Interviewer: This site poses an awkward chemical problem. Part of it is a glycine-rich strand, which offers backbone but almost no side chains to grip. Beside that lies a greasy patch of isoleucine, leucine, valine and tyrosine, and lysine and arginine sit close by. One small protein has to satisfy all three. The target is shufflon protein B, from Enterobacteriaceae, in the form of what may be a single domain.

Target sequence: MLTSKEAKNNANNHSLQACQSGTWRKVGSGELQIATAQATGWRFPGATATCPTGKRVTGGGGICTSRTGYIWLTRSFPSANNSWSAACDTTEDQNGSITVYAICQ

Starting binder, a 63-residue minibinder: MKEVEFEYEDGKVSRIVIRLYSEKGNQAHLQFDDLPPDASDEEIEEALELLEEMAEKALELMQ

The two are predicted to dock like this:
Amino acid sequence: MLTSKEAKNNANNHSLQACQSGTWRKVGSGELQIATAQATGWRFPGATATCPTGKRVTGGGGICTSRTGYIWLTRSFPSANNSWSAACDTTEDQNGSITVYAICQ
Amino acid sequence: MKEVEFEYEDGKVSRIVIRLYSEKGNQAHLQFDDLPPDASDEEIEEALELLEEMAEKALELMQ
């Protein structure tokens, strides 16, 4: 059974702009970098996070939020060799927000 | 609620998934897909640590 170590905060300055990278970690033989993208949209917010030139996506995710909590993640997948896409459905006539992460190596 | 899942191929971890659900109903999925087939336990822990840090930030957004 693998257990997590207590997290070290090394990834703290990438949340303010879509597709901005600025965080890295080493896993395996390469450096990891996080790309982000954010969108707000009526009913179906979606976004694509794209890795910097020369890096490929090795993971990712999406965060779906709404004022009411009536929202669910409908897609989250590597949409290209260097990108991760995700989308939400708010289930009601309202805005929702998505933050997409691509883990780049 | 936080759920951590490890997927295996040939007895070795190939993917790590964290799923998050807030009490209000917001949700997130985070995953690391391309672990090397010869990843050591330490490399797997480093990938998990990255996902856990992303999960903590995600929970802050999901309130």
């Amino acid at each position: 059974m693998l257990t997590s170590k207590e997290a070290k905060n090394n990834a703290n300055n990438h949340s303010l702009q879509a597709c901005q990278s600025g965080t890295w970690r080493k896993v395996g033989s390469g450096e990891l970098q996080i790309a982000t993208a954010q969108a707000t949209g009526w009913r179906f917010p979606g976004a694509t996070a794209t890795c910097p030139t020369g890096k490929r996506v090795t993971g990712g995710g999406g965060i779906c939020t709404s004022r009411t909590g009536y929202i669910w993640l409908t897609r989250s997948f590597p949409s290209a060799n260097n990108s991760w896409s995700a989308a939400c459905d708010t289930t009601e006539d309202q805005n929702g927000s998505i933050t997409v992460y691509a883990i780049c190596q | 609620m936080k759920e951590v899942e490890f997927e295996y191929e040939d007895g070795k971890v190939s993917r790590i998934v964290i799923r998050l659900y807030s009490e209000k109903g917001n949700q997130a999925h985070l995953q690391f897909d391309d672990l090397p087939p010869d990843a050591s336990d330490e490399e797997i822990e480093e990938a998990l640590e990255l996902l856990e840090e992303m999960a903590e930030k995600a929970l802050e957004l999901m309130q």

Interviewer: How does the starting design meet that problem?

Designer: It divides the work. The binder's third strand pairs backbone to backbone with the target, at Gly60, Gly62 and Cys64. Along that strand, the binder's Leu30 packs on target Tyr101, and its Phe32 reaches Val27, Leu32, Thr58 and Ile103. The binder's first helix lays Leu50 and Met54 over Ile34 and Ile103, while its Glu45, Glu49 and Glu53 form salt bridges with target Lys5 and Arg25.

All of this, structures and binding effects alike, is computed, and only experiments could confirm it. Each trial starts from the incumbent, the best design so far, and a substitution is carried forward only if the prediction improves.

Interviewer: Trial 1 is Leu30Asn, in the middle of the binder's third strand. What happens?

Designer: The modelled interface deteriorates sharply. Leu30 packs on target Tyr101, whereas Asn30 only grazes Tyr101 and Gly60. The pose shifts, and on the helix Glu53 loses its salt bridge with Arg25 and Met54 its contact with Ile34. A likely reason is that a polar amide is a poor substitute for a greasy side chain against an aromatic ring.

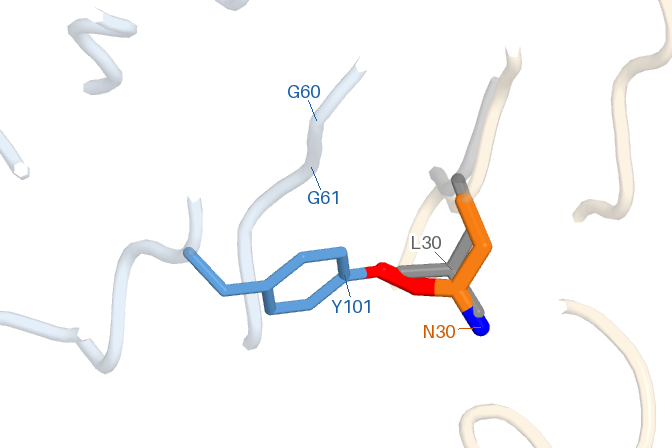
Leu30Asn, with the old side chain in gray, the new one in orange and target residues Gly60, Gly61 and Tyr101 in blue. The close-ups each come from a single predicted structure, whose polar contacts are dashed; some don't hold up in repeat predictions, and the text doesn't count them.

Interviewer: Trial 2 moves to the binder's helix, with Met54Phe.

Designer: Predicted binding is far weaker. Met54 touches target Ile34, Tyr101 and Ile103, but Phe54 keeps only Tyr101. The binder also settles differently: Lys24 and Asn26 lose their hydrogen bonds to the backbone of Arg67 and Ser66, while His29 picks up Ser76. The rigid, bulky ring may not fit where flexible methionine does.

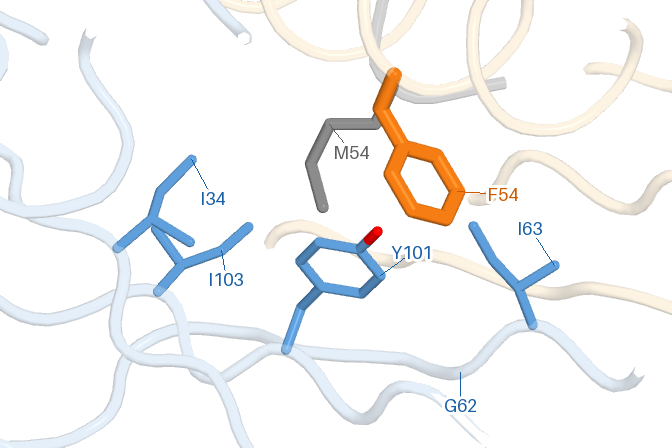
Met54Phe beside target residues Gly62, Ile63, Ile34, Tyr101 and Ile103.

Interviewer: Trial 3 pairs two substitutions, Asn26His + Ile44Val. One is on the strand, the other on the helix.

Designer: Together they are predicted to diminish binding by a wide margin. Asn26 packs on target Thr65 and its side chain hydrogen-bonds to the backbone of Ser66; His26 packs on Trp72 instead. Residue 44 has no steady target contact in either form. The pose shifts, and Leu30 loses Tyr101. Losing the asparagine's hydrogen bond is a plausible cause, but the pair is never separated, so neither change can be blamed alone.

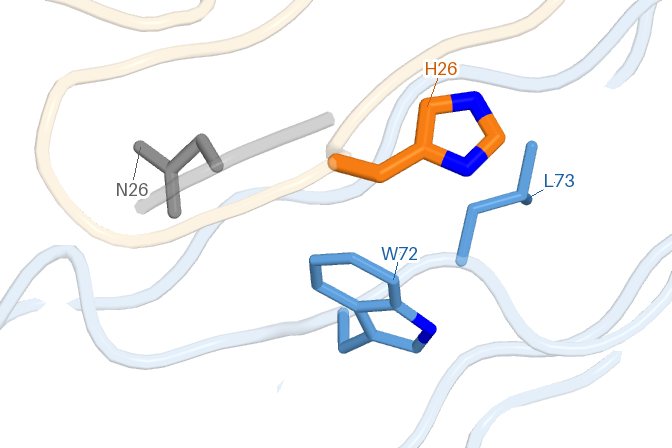
Asn26His near target residues Trp72 and Leu73, with the old binder laid onto the new pose.

Interviewer: Trial 4 is Glu46Lys + Glu53Asp, two charged positions on the helix.

Designer: Predicted binding is essentially unchanged, so the incumbent stands. Residue 46 merely brushes the target, as glutamate or as lysine. Glu53 has a salt bridge with target Arg25, which the shorter Asp53 reduces to a glancing contact. Perhaps neither charge matters much here, though two opposing effects could also cancel out.

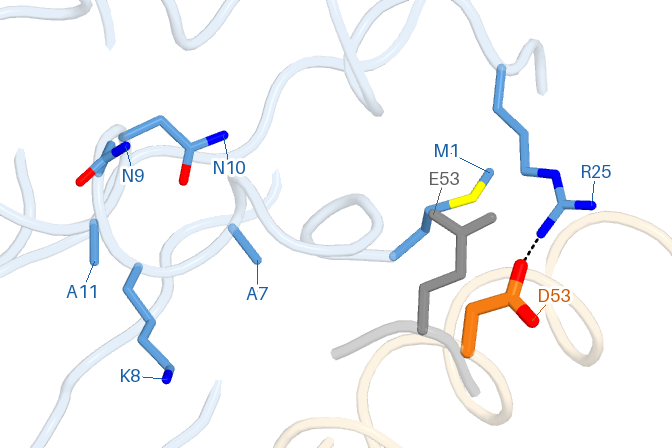
Glu53Asp, with target residues Arg25, Met1, Ala7, Lys8, Asn9, Asn10 and Ala11 drawn.

Interviewer: Trial 5 is His29Ala, back on the pairing strand.

Designer: The modelled interface improves, and Ala29 is carried forward into a new incumbent. His29 packs on target Leu73 and pairs with Gly62 through its backbone. Ala29 gives up the first contact and keeps the second, in a somewhat shifted pose. The contacts show a loss and no gain, so they don't explain the improvement. One possibility is that the histidine's bulk and polarity cost more than they return.

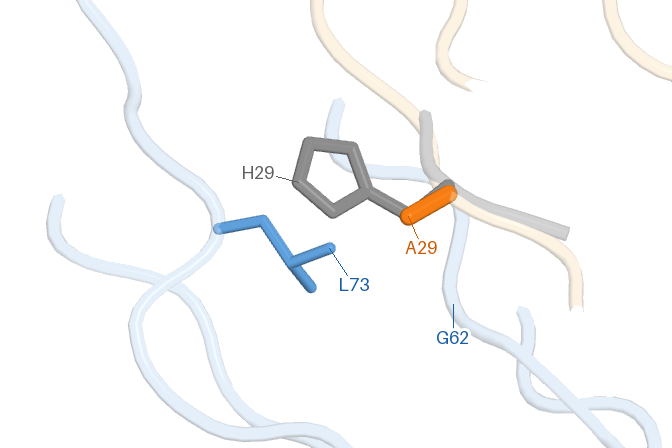
His29Ala alongside target residues Gly62 and Leu73.

Interviewer: With Ala29 in place, trial 6 trims a helix residue: Leu50Val.

Designer: That leaves the prediction about level, and Leu50 stays. Leu50 packs on target Arg25, Ile34 and Ile103; Val50 gives those up for Leu32, while the binder's Leu30 gains a contact with Gly61. Valine is smaller but still greasy, which may be why the exchange evens out.

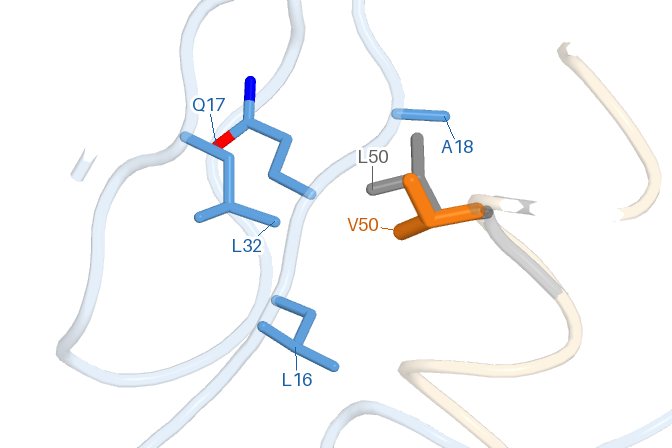
Leu50Val near target residues Leu32, Leu16, Gln17 and Ala18, with the old binder laid onto the new pose.

Interviewer: Trial 7 returns to the strand position from trial 1, now with a charge: Leu30Glu.

Designer: Predicted binding is much weaker. Glu30 still packs on target Tyr101 and even adds a hydrogen bond to it. Yet the pose shifts, Asp34 loses its backbone pairing with Thr58, and Met54 loses Ile34. Burying a charge among greasy neighbors probably costs more than one hydrogen bond repays, which also agrees with the polar asparagine's result.

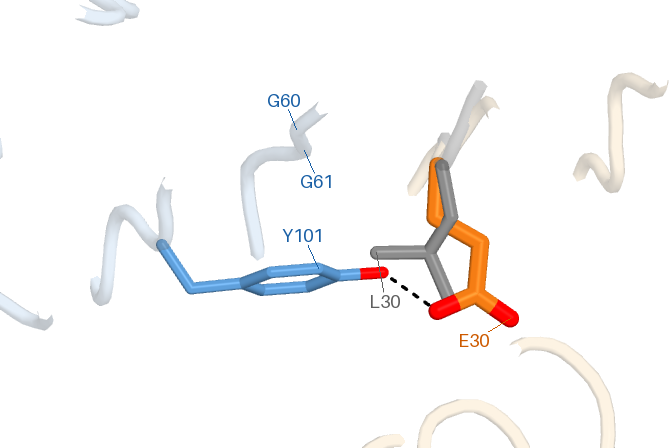
Leu30Glu with target residues Gly60, Gly61 and Tyr101.

Interviewer: Trial 8 is Phe32His + Leu61Asp, one on the strand and one near the end of the helix.

Designer: The pair is predicted to diminish binding severely. Phe32 packs on target Thr58 and Ile103, and His32 retains only Ile103. Leu61 lightly touches Ile63, Thr65, Thr99 and Tyr101, and Asp61 touches fewer of them. Both substitutions put polarity where there was grease, a reasonable explanation, but the trial can't say which one does the damage.

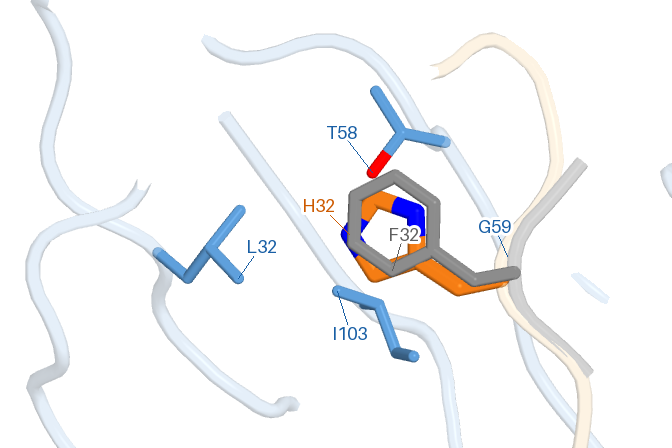
Phe32His among target residues Leu32, Thr58, Gly59 and Ile103.

Interviewer: Trial 9 tests position 61 alone, with an aromatic: Leu61Phe.

Designer: The modelled interface deteriorates, though less drastically than in trial 8. Phe61 still brushes target Ile63, Thr65 and Tyr101 but no longer Thr99, and the pose moves. Since phenylalanine is greasy too, size is the likelier problem: the larger ring may push the helix out of place.

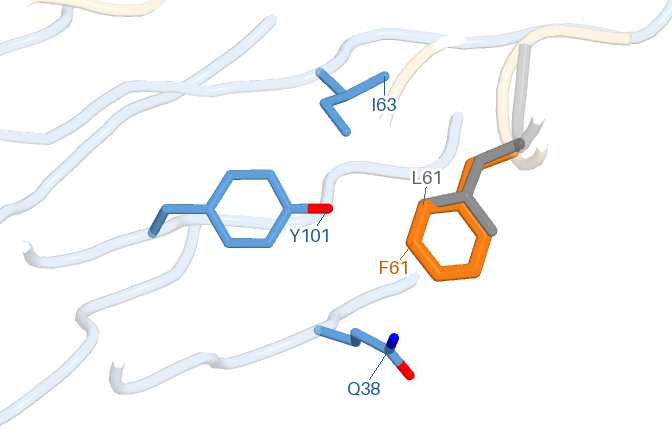
Leu61Phe near target residues Gln38, Ile63 and Tyr101, with the old binder laid onto the new pose.

Interviewer: Trial 10 changes two more helix positions, Ala47Tyr + Met62Ile.

Designer: Predicted binding is weaker. Tyr47 packs on target Val27, which Ala47 hardly reaches. Met62, however, packs on Ile63, and Ile62 only skims it. Over on the strand side, Lys24 trades the backbone of Arg67 for that of Thr68, and Asn26 loses Thr65. A large ring replacing a tiny side chain could disturb the fit, but the two substitutions are not tested apart.

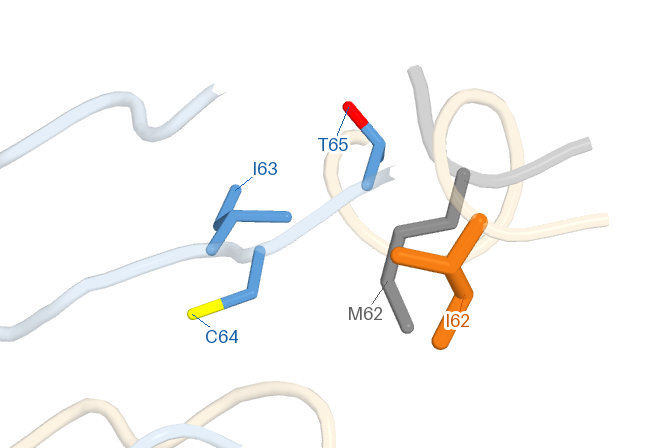
Met62Ile beside target residues Ile63, Cys64 and Thr65.

Interviewer: Trial 11 revisits the strand phenylalanine with Phe32Met.

Designer: Little changes in the prediction, and Phe32 is retained. Met32 keeps both of phenylalanine's contacts, target Thr58 and Ile103, although nearby Asp34 stops packing on Thr58 and Leu50 on Ile103. The pocket seems to accept a large greasy side chain whether or not it is aromatic.

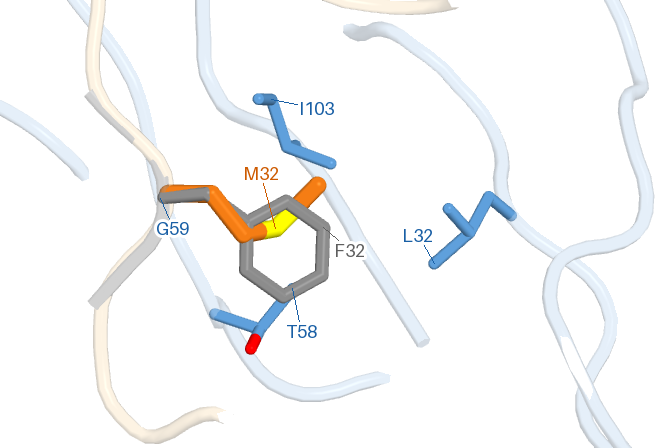
Phe32Met with target residues Leu32, Thr58, Gly59 and Ile103.

Interviewer: Trial 12 is Gln31Val, another residue on the pairing strand.

Designer: It is predicted to weaken binding. The listed contacts are the same before and after: backbone pairing with target Gly60, and packing on Trp84. So they don't account for the drop. Valine does lack glutamine's polar amide, which may matter in ways the contacts miss.

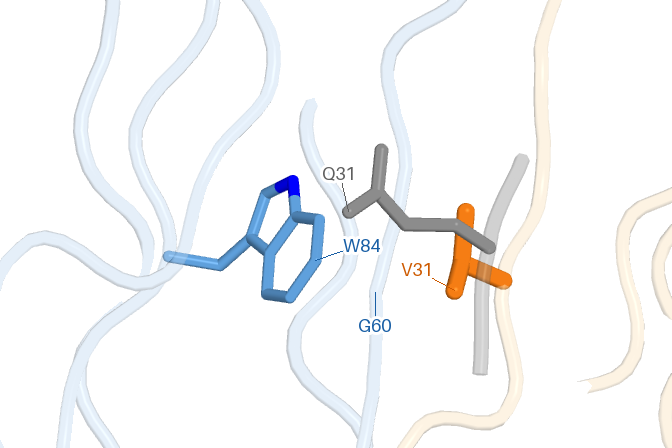
Gln31Val facing target residues Gly60 and Trp84.

Interviewer: Trial 13 alters two strand neighbors, Gln27Ala + Ala28Leu.

Designer: Here the modelled interface deteriorates badly. Ala27 keeps the backbone pairing with target Cys64 but loses what the glutamine side chain provides: packing on Trp72 and a hydrogen bond to the backbone of Leu73. Leu28 still packs on Ile63, as alanine does. The pose shifts as well. The missing glutamine contacts may contribute, and so may leucine's extra size; the trial doesn't separate them.

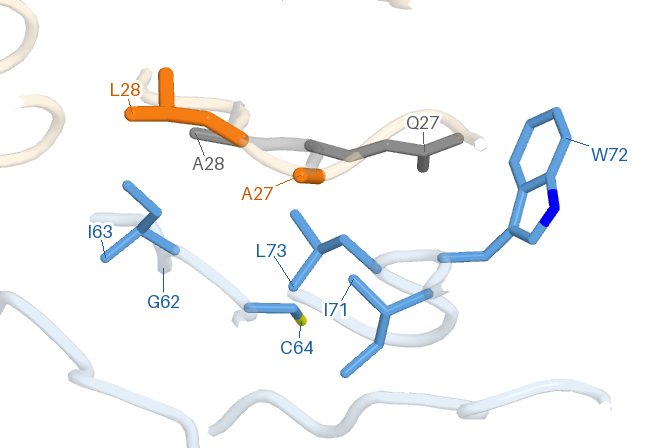
Gln27Ala and Ala28Leu with target residues Gly62, Ile63, Cys64, Ile71, Trp72 and Leu73.

Interviewer: Trial 14 puts a greasy residue at a charged helix position: Glu46Met.

Designer: Predicted binding holds about steady, so Glu46 remains. The glutamate barely meets target Val27, while Met46 packs on Lys26. Contact with a flexible, charged lysine at the edge may simply be worth little.

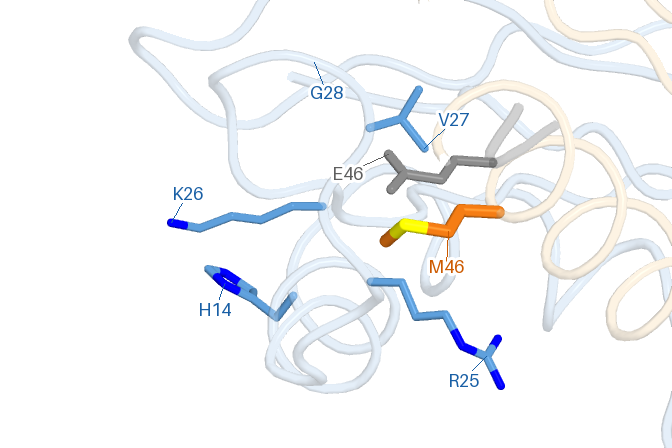
Glu46Met near target residues Lys26, His14, Arg25, Val27 and Gly28.

Interviewer: Trial 15 is Asp34Glu + Leu50Gln, a loop residue and a helix residue.

Designer: Predicted binding falls steeply. Glu34 keeps its contacts with target Thr58 and adds a salt bridge with Arg56. Gln50 keeps Arg25 but loses Ile34 and Ile103. The polar side chain on the greasy patch is the natural suspect, especially as valine is tolerated there, but the loop change isn't excluded.

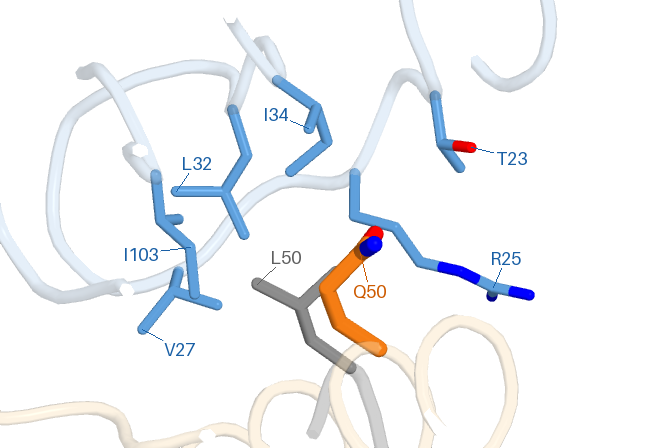
Leu50Gln among target residues Arg25, Ile34, Ile103, Thr23, Val27 and Leu32.

Interviewer: Trial 16 removes a charge outright, with Glu49Leu on the helix.

Designer: The prediction hardly moves. Glu49 makes a salt bridge with target Arg25, and Leu49 makes no steady contact at all. That salt bridge therefore appears to add little, perhaps because water competes for both charges.

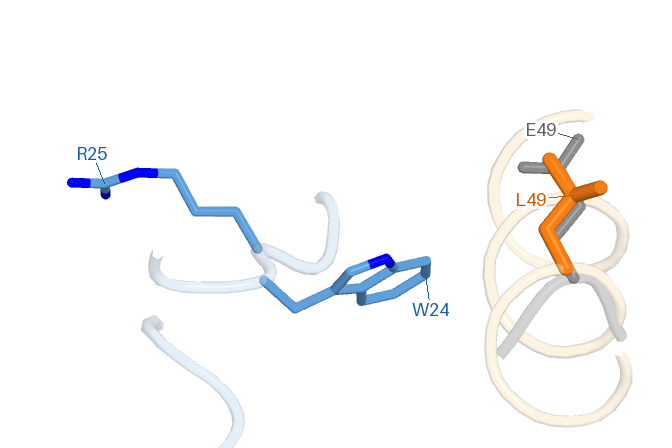
Glu49Leu close to target residues Trp24 and Arg25.

Interviewer: Trial 17 is Ala28Leu + Leu30Ile, two greasy swaps on the strand.

Designer: It is predicted to diminish binding greatly. The model can't place this variant reliably on the target, so its new contacts can't be read. In the incumbent, Ala28 packs on target Ile63 and Leu30 on Tyr101. Greasiness is preserved, so shape or size may be at fault, but which substitution matters stays open.

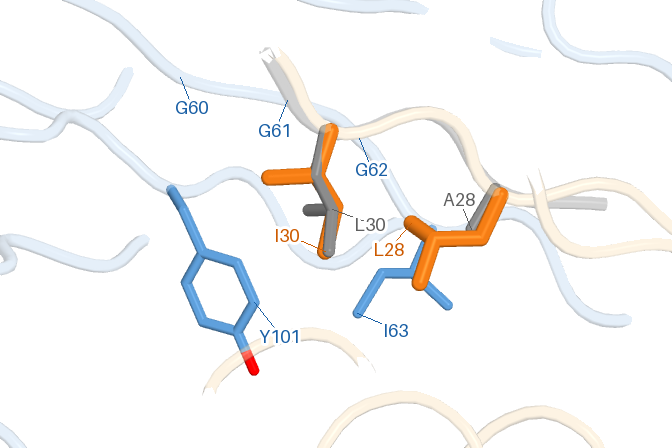
Ala28Leu and Leu30Ile laid onto the earlier design's pose, with target residues Gly60, Gly61, Gly62, Ile63 and Tyr101.

Interviewer: Trial 18 combines Glu46Val + Met54Leu, both on the helix.

Designer: Predicted binding is stronger, and both substitutions are carried forward. Val46 packs on target Arg25 and Val27, where Glu46 barely reaches. Leu54 keeps all three methionine contacts: Ile34, Tyr101 and Ile103. Nearby, Pro36 gains Val27 and Leu50 gains Leu32. More greasy contact around Val27 is a plausible source of the gain, though the two substitutions can't be credited separately.

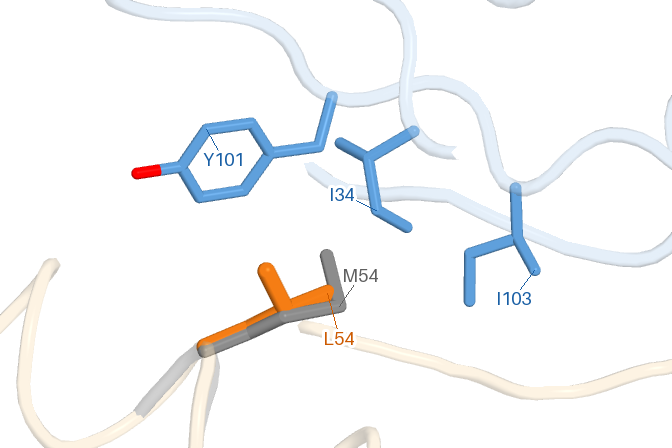
Met54Leu with target residues Ile34, Tyr101 and Ile103, the old binder laid onto the new pose.

Interviewer: So which design ends up on top?

Designer: This last incumbent, which carries His29Ala, Glu46Val and Met54Leu. It is predicted to bind better than the starting design.

Final sequence: MKEVEFEYEDGKVSRIVIRLYSEKGNQAALQFDDLPPDASDEEIEVALELLEELAEKALELMQ

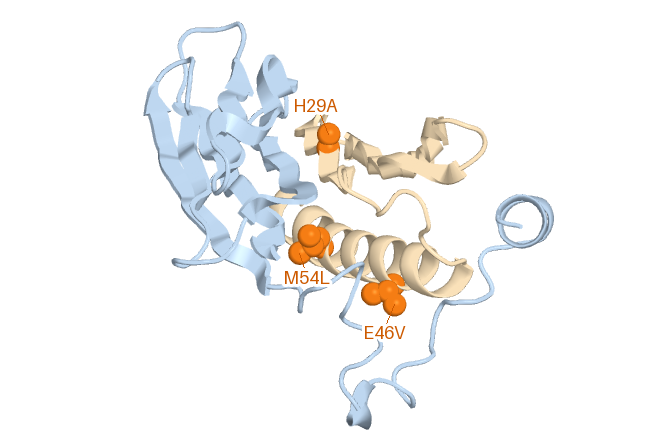
The whole final complex, target in pale blue and binder in pale orange, with the side chains at Ala29, Val46 and Leu54 as orange spheres.

Interviewer: What does this target want from a binder?

Designer: The predictions favor a greasy core first. Position 30 wants leucine against target Tyr101, since asparagine and glutamate both fail badly there. Position 32 wants a large nonpolar side chain, either phenylalanine or methionine. Position 50 accepts leucine or valine, and glutamine is suspect. At 54, phenylalanine is a poor choice, while leucine appears in the best design. Position 61 favors leucine over phenylalanine.

On the pairing strand, the backbone does much of the work against the glycines, and side chains need care. Alanine beats histidine at 29, and glutamine beats valine at 31. Asn26 and Gln27 are worth keeping for their side-chain hydrogen bonds to the target's backbone, and Ala28 for its small size, but the evidence for all three comes from paired substitutions.

Charge at the rim looks less critical. Losing Glu49's salt bridge with Arg25 costs almost nothing, and position 46 tolerates lysine or methionine, with valine part of the final gain. What to avoid, then, is polarity facing the greasy patch, oversized rings on the helix, and the assumption that an added contact means stronger binding: Glu30 gains a hydrogen bond and is still predicted to be far worse.